The target is an AsnC family transcriptional regulator from an unclassified Mesorhizobium.

Target sequence: MQGSRTARVPRPIFEGSITGVFVEVRLDHTAPHVFDRFAEAVAKAPEIIECHMVIGGFDYLVKARIADMATFQEFLQRVILPLPGVRETHRFASIGDVKPDALLPL

Starting nanobody, numbered sequentially along its chain: DVQLVESGGGSVQAGGSLRLSCAASGRISSDDIMAWFRQAPGKEREFVVAIWLGSGSTSYADSVKGRFTISVDNAKDTVYLQMNSLKPEDTAVYYCAAWVLLPDGLSRRRYWGLGTQVTVSS

All structures and binding changes here are computed predictions, not laboratory measurements.

## Trial 1

Problem: Say what L106→F + S107→Q, in the binder's CDR3, does to the interaction with the target.

Solution: It is predicted to loosen it. In the parent, L106 rests against target H90 and R91 and pairs backbones with R91, while S107 hydrogen-bonds to H90. The larger side chains may crowd this strand, but the variant cannot be placed reliably.

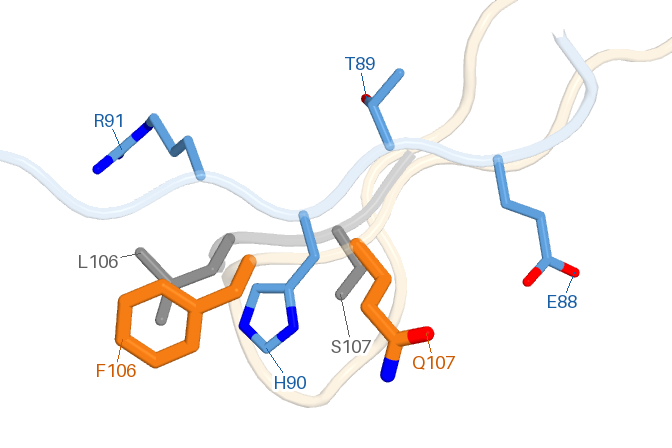
L106→F + S107→Q beside target H90 and R91, with old side chains gray, new ones orange and target residues blue. Only one of the repeated predictions is pictured each time, with dashes for its possible hydrogen bonds; the description keeps to bonds found in a majority of the models.

## Trial 2

Problem: After S59→A + D104→N, does the binder attach better than before?

Solution: No, it is predicted to attach less well. S59 in CDR2 hydrogen-bonds to target Q77 and touches R78, while D104 in CDR3 only grazes target H90. Losing the serine hydroxyl could matter, though the new arrangement is uncertain.

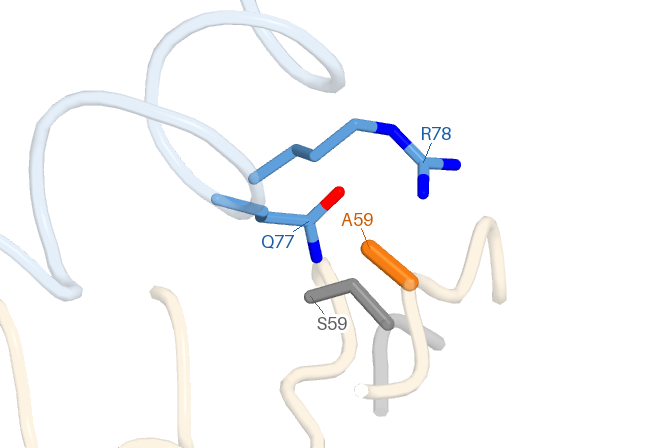
S59→A near target Q77 and R78.

## Trial 3

Problem: Quick check on W99→L + L106→G: gain, loss, or wash?

Solution: A predicted loss. W99 in CDR3 covers target L81, V86 and R87. Both mutations remove nonpolar surface, and glycine may also make the loop floppier. No dependable complex emerges to show which matters.

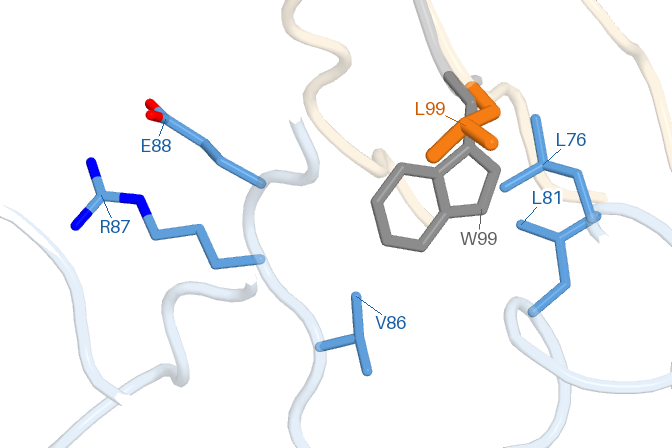
W99→L near target L81, V86 and R87.

## Trial 4

Problem: Does S107→G + R108→S make this a weaker binder?

Solution: Not weaker, just about equivalent in the model. G107 gives up the hydrogen bond to target H90, but binder D104 forms one instead. S108 retains the backbone pairing with target T89, which needs no arginine side chain. The parent stays.

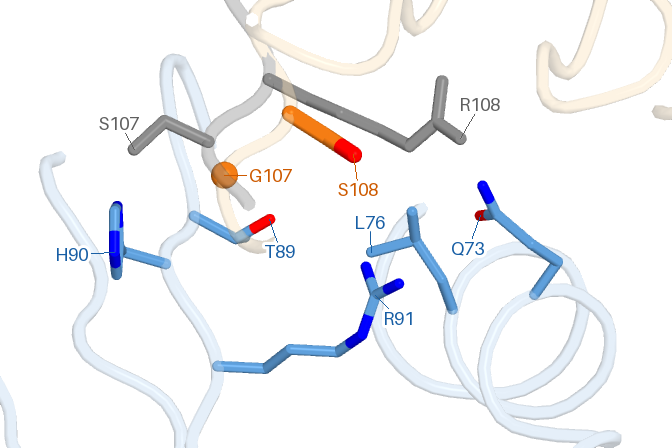
S107→G + R108→S near target T89 and H90.

## Trial 5

Problem: Say what L106→V + S107→R + R108→F does to the interaction.

Solution: The model loosens it. These residues run along target T89, H90 and R91, held partly by backbone hydrogen bonds. Reshaping them together may disturb that pairing, but the variant has no trustworthy placement.

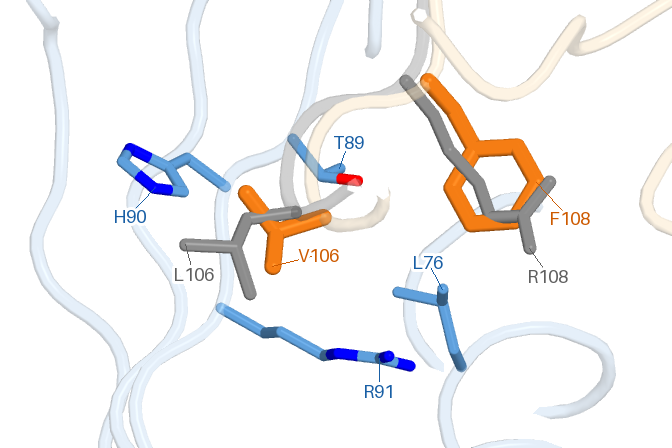
L106→V and R108→F near target T89, H90 and R91.

## Trial 6

Problem: After L106→I + R109→K, does the binder attach better?

Solution: No, it is expected to attach less well. R109 in CDR3 forms a salt bridge with target E88. Lysine keeps the charge but shortens the reach, while isoleucine moves a branch closer to the backbone facing target R91. With the docking uncertain, neither can be singled out.

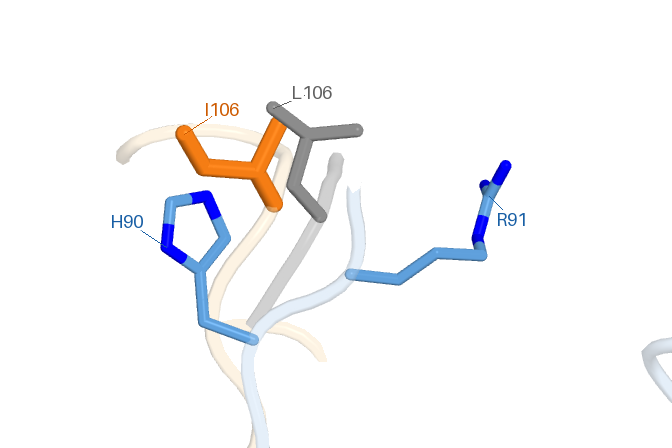
L106→I beside target H90 and R91.

## Trial 7

Problem: W99→F + R108→F: gain, loss, or wash?

Solution: A computed loss. The pair shrinks the ring over target L81 and removes a charge beside target T89. No reliable structure results, so the contacts cannot explain the drop.

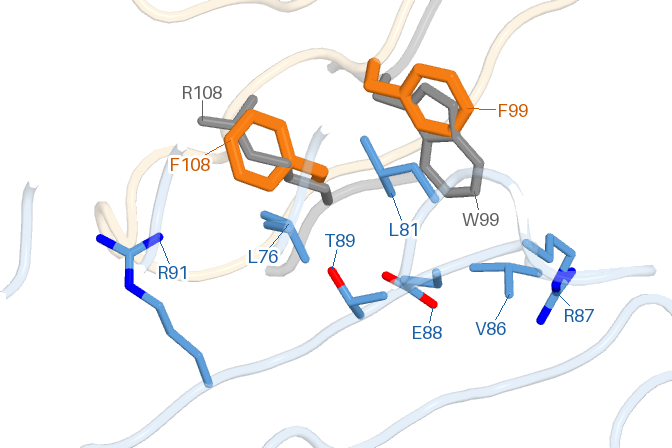
W99→F + R108→F near target L81, V86, R87 and T89.

## Trial 8

Problem: Does I51→M + W99→I weaken the binder?

Solution: Yes, it is predicted to be weaker. I51 in CDR2 only brushes target Q77, whereas W99 lies across target L81, V86 and R87. Isoleucine may cover that patch poorly, but the placement is doubtful and methionine could contribute.

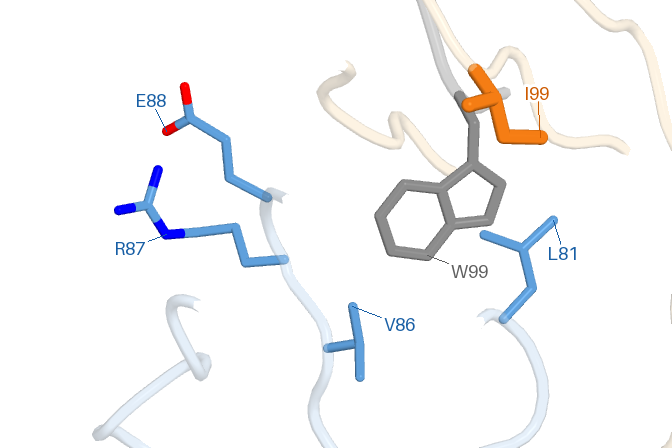
W99→I near target L81, V86 and R87.

## Trial 9

Problem: Say what L106→T does to the interaction.

Solution: It tightens the predicted interaction. Threonine keeps leucine's side-chain contact and backbone pairing with target R91, and adds a hydrogen bond to target H90 as binder S107 loses its own. A small polar residue seems to suit this polar stretch of strand. This variant becomes the parent.

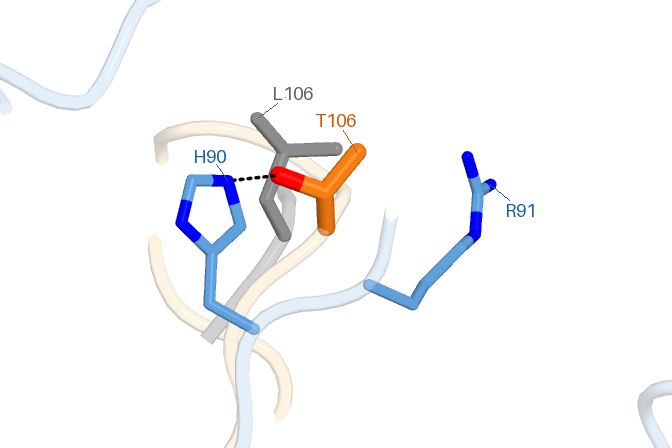
L106→T beside target H90 and R91.

## Trial 10

Problem: After S57→R + T106→V + R108→I, does the binder attach better?

Solution: No, it is modelled to attach far less well, with no credible docking. Valine has threonine's shape but lacks the hydroxyl that bonds to target H90. Arginine also adds bulk where S57 in CDR2 meets target Q77, and isoleucine alters the residue paired with target T89, so the cause is unresolved.

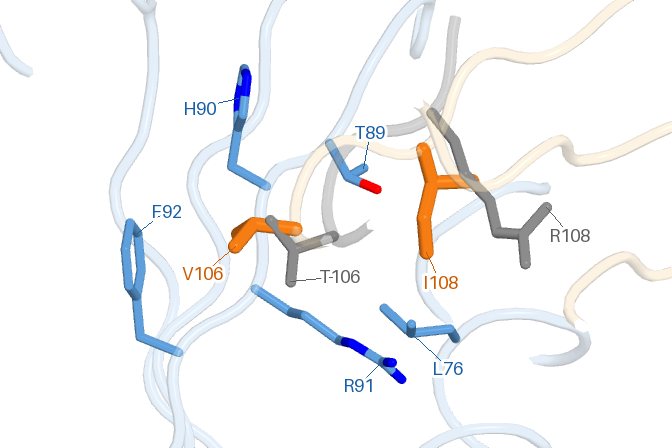
T106→V and R108→I near target T89, H90 and R91.

## Trial 11

Problem: R109→W: gain, loss, or wash?

Solution: A predicted wash. The salt bridge to target E88 goes and the binder shifts, letting W109 touch target L81 and hydrogen-bond to the backbone of V86 and R87. Binder T106 loses its bonds to target H90 and R91. The exchanges apparently cancel, and the parent stays.

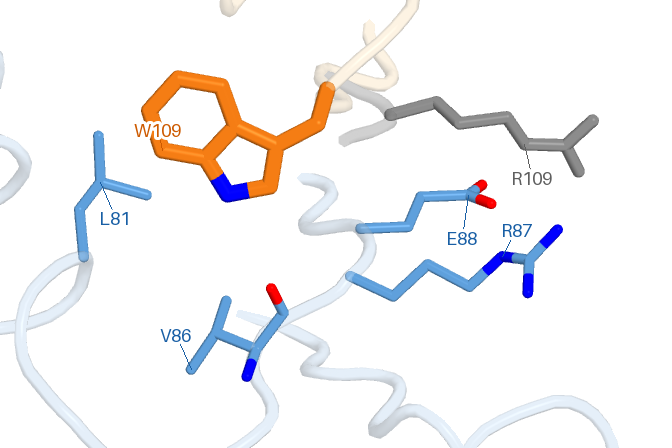
R109→W near target L81, V86, R87 and E88.

## Trial 12

Problem: Does I33→Y + S107→P make this a weaker binder?

Solution: Yes, a far weaker one by prediction. I33 in CDR1 touches target L81, and S107 touches target H90. Tyrosine adds bulk, while proline could distort the CDR3 segment paired with the target strand. Both explanations are tentative without a dependable structure.

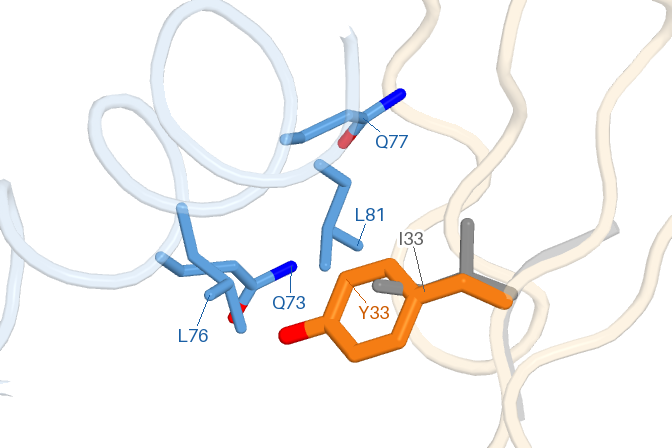
I33→Y, laid onto the parent's pose, near target Q73, L76, Q77 and L81.

## Trial 13

Problem: Say what I33→H + S107→T + R108→Y does to the interaction.

Solution: It tightens the modelled interaction greatly. H33 keeps isoleucine's contact with target L81 and adds hydrogen bonds to Q73 and Q77. T107 bonds to target H90 and leans on E88. Y108 stays paired with target T89 while reaching L76 and hydrogen-bonding to Q73.

Rings with polar groups plausibly suit this helix, where glutamines sit beside leucines, though no mutation can take sole credit. All three carry forward into the new parent.

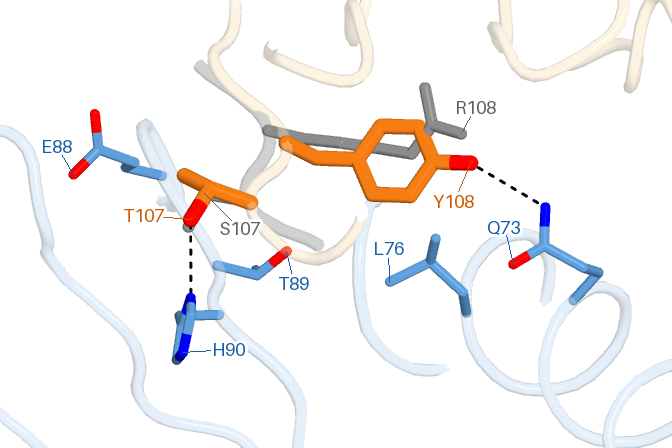
S107→T + R108→Y near target Q73, L76, E88, T89 and H90.

## Trial 14

Problem: After W99→G, does the binder attach better?

Solution: No, it is predicted to attach about as before. Position 99 lets go of target L81, and binder H33 loses its bonds to target Q73 and Q77. New contacts may compensate: framework F37 and R45 meet target P84, and binder W52 meets target L76. Tryptophan appears dispensable in this parent, which is retained.

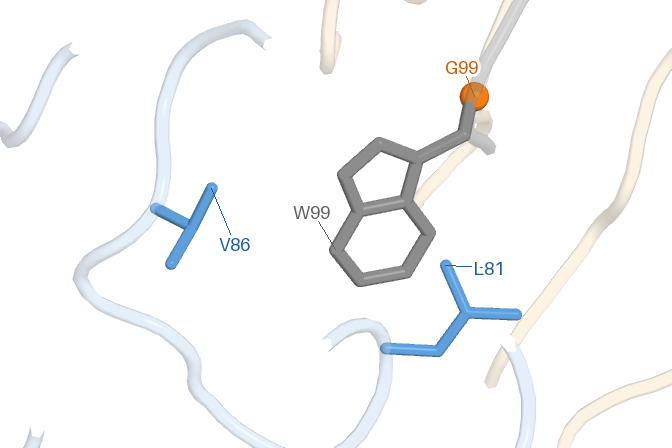
W99→G near target L81 and V86.

## Trial 15

Problem: W99→F + R110→L: gain, loss, or wash?

Solution: A computed gain. W99 touches target L81 in the parent, and F99 reaches L76 and T89 as well. In CDR3, L110 gives up arginine's salt bridge to target D28 and hydrogen bond to the V86 backbone, but keeps the pairing with R87 and gains L81. Framework F37 and F47 also close around that leucine, suggesting a better nonpolar cluster.

F99 was part of a predicted loss in trial 7, so its value may depend on its neighbours. Both mutations enter the parent.

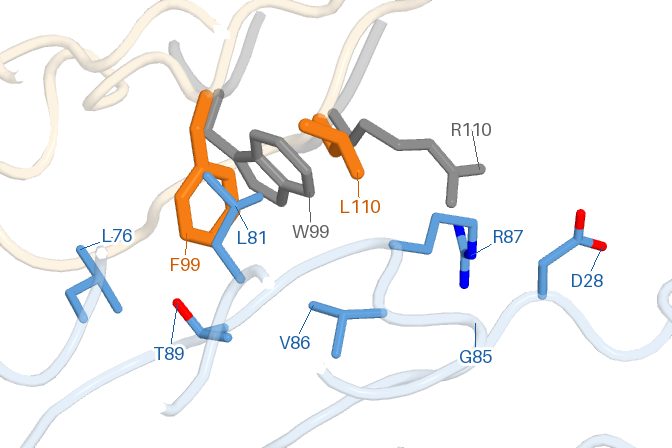
W99→F + R110→L near target D28, L76, L81, R87 and T89.

## Trial 16

Problem: Does L110→N weaken the binder?

Solution: Yes, it is predicted to be much weaker. Asparagine keeps the pairing with target R87 and bonds to the V86 backbone, but abandons L81. The binder shifts, separating its H33 from target Q73 and loosening framework E44's contact with target R37. Covering target L81 seems worth more here than an added hydrogen bond.

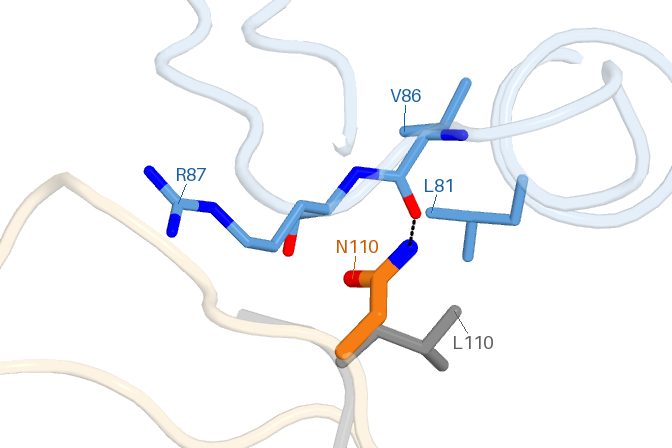
L110→N near target L81, V86 and R87.

## Trial 17

Problem: Say what S57→L + T107→D does to the interaction.

Solution: It loosens the predicted interaction sharply. S57 hydrogen-bonds to target E74, which a leucine side chain cannot do. Aspartate puts a negative charge where T107 touches target E88, inviting repulsion. Either could be responsible, as the variant cannot be positioned with confidence.

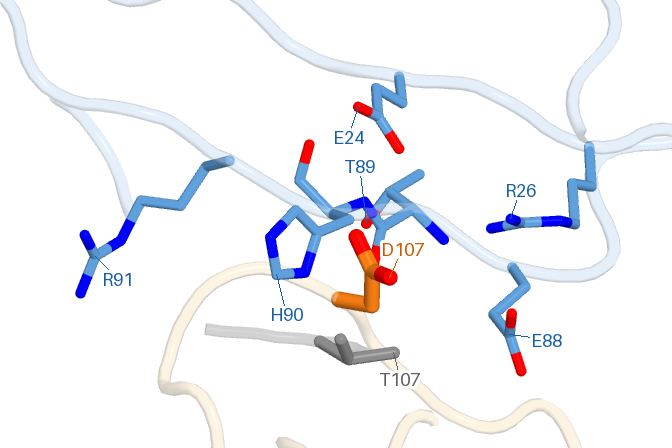
T107→D, laid onto the parent's pose, near target E24, R26, E88 and H90.

## Trial 18

Problem: After T106→S, does the binder attach better?

Solution: No, about as before in the model. Serine keeps the backbone pairing with target R91 but loses the side-chain contact there and the hydrogen bond to H90. That bond therefore seems optional, and small size and polarity may matter more. T106 stays.

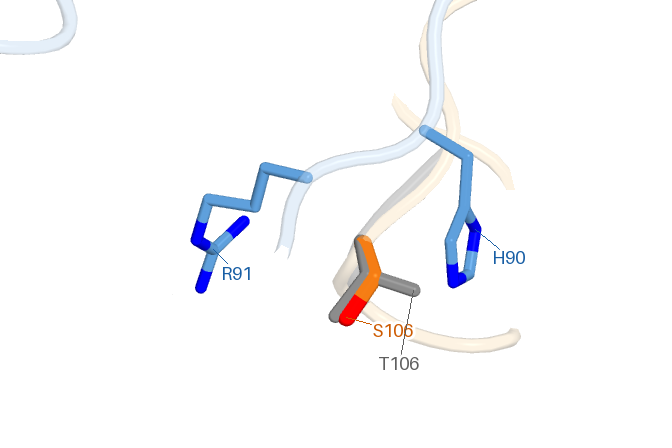
T106→S beside target H90 and R91.

## Trial 19

Problem: H33→Y + Y108→Q: gain, loss, or wash?

Solution: A predicted loss. Y33 still bonds to target Q73 and picks up L76, but lacks histidine's hydrogen bond to Q77. Q108 keeps the pairing with target T89 while losing tyrosine's contacts with Q73 and L76. The original rings appear to fit the helix better together, so the parent stands.

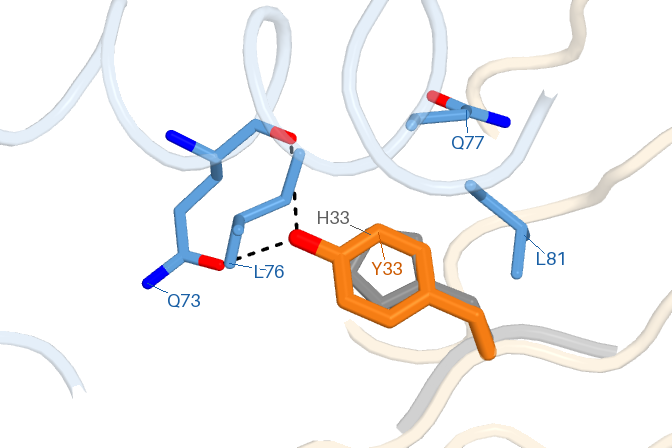
H33→Y near target Q73, L76, Q77 and L81.

## What the target wants

The best design comes from trial 15 and is predicted to bind far better than the start, with a confidently modelled interface. It carries I33→H + W99→F + L106→T + S107→T + R108→Y + R110→L.

Final sequence: DVQLVESGGGSVQAGGSLRLSCAASGRISSDDHMAWFRQAPGKEREFVVAIWLGSGSTSYADSVKGRFTISVDNAKDTVYLQMNSLKPEDTAVYYCAAFVLLPDGTTYRLYWGLGTQVTVSS

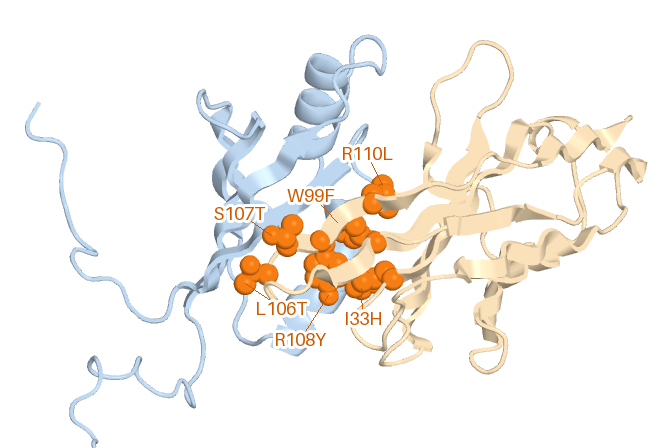
The final complex, with the target pale blue, the binder pale orange and side chains that differ from the start as orange spheres.

The predictions favor a CDR3 that pairs backbones with target R87, T89 and R91 through binder positions 110, 108 and 106. Position 106 does best with threonine or serine, and T107 fits between target E88 and H90. R109 supplies a salt bridge to target E88, although tryptophan offers an equivalent alternative.

On the target helix, they favor polar rings at binder 33 and 108, with histidine bonding to Q73 and Q77 and tyrosine reaching Q73 and L76. CDR2 adds bonds to target E74 and Q77, with serine at 57. Target L81 is best enclosed by nonpolar side chains: binder F99, L110, F37 and F47. Framework E44 provides a salt bridge to target R37.

The clearest thing to avoid is asparagine in place of L110. Larger residues at 57, proline or aspartate at 107, and tyrosine at 33 are also suspect, though their predicted losses all come in combination with other mutations.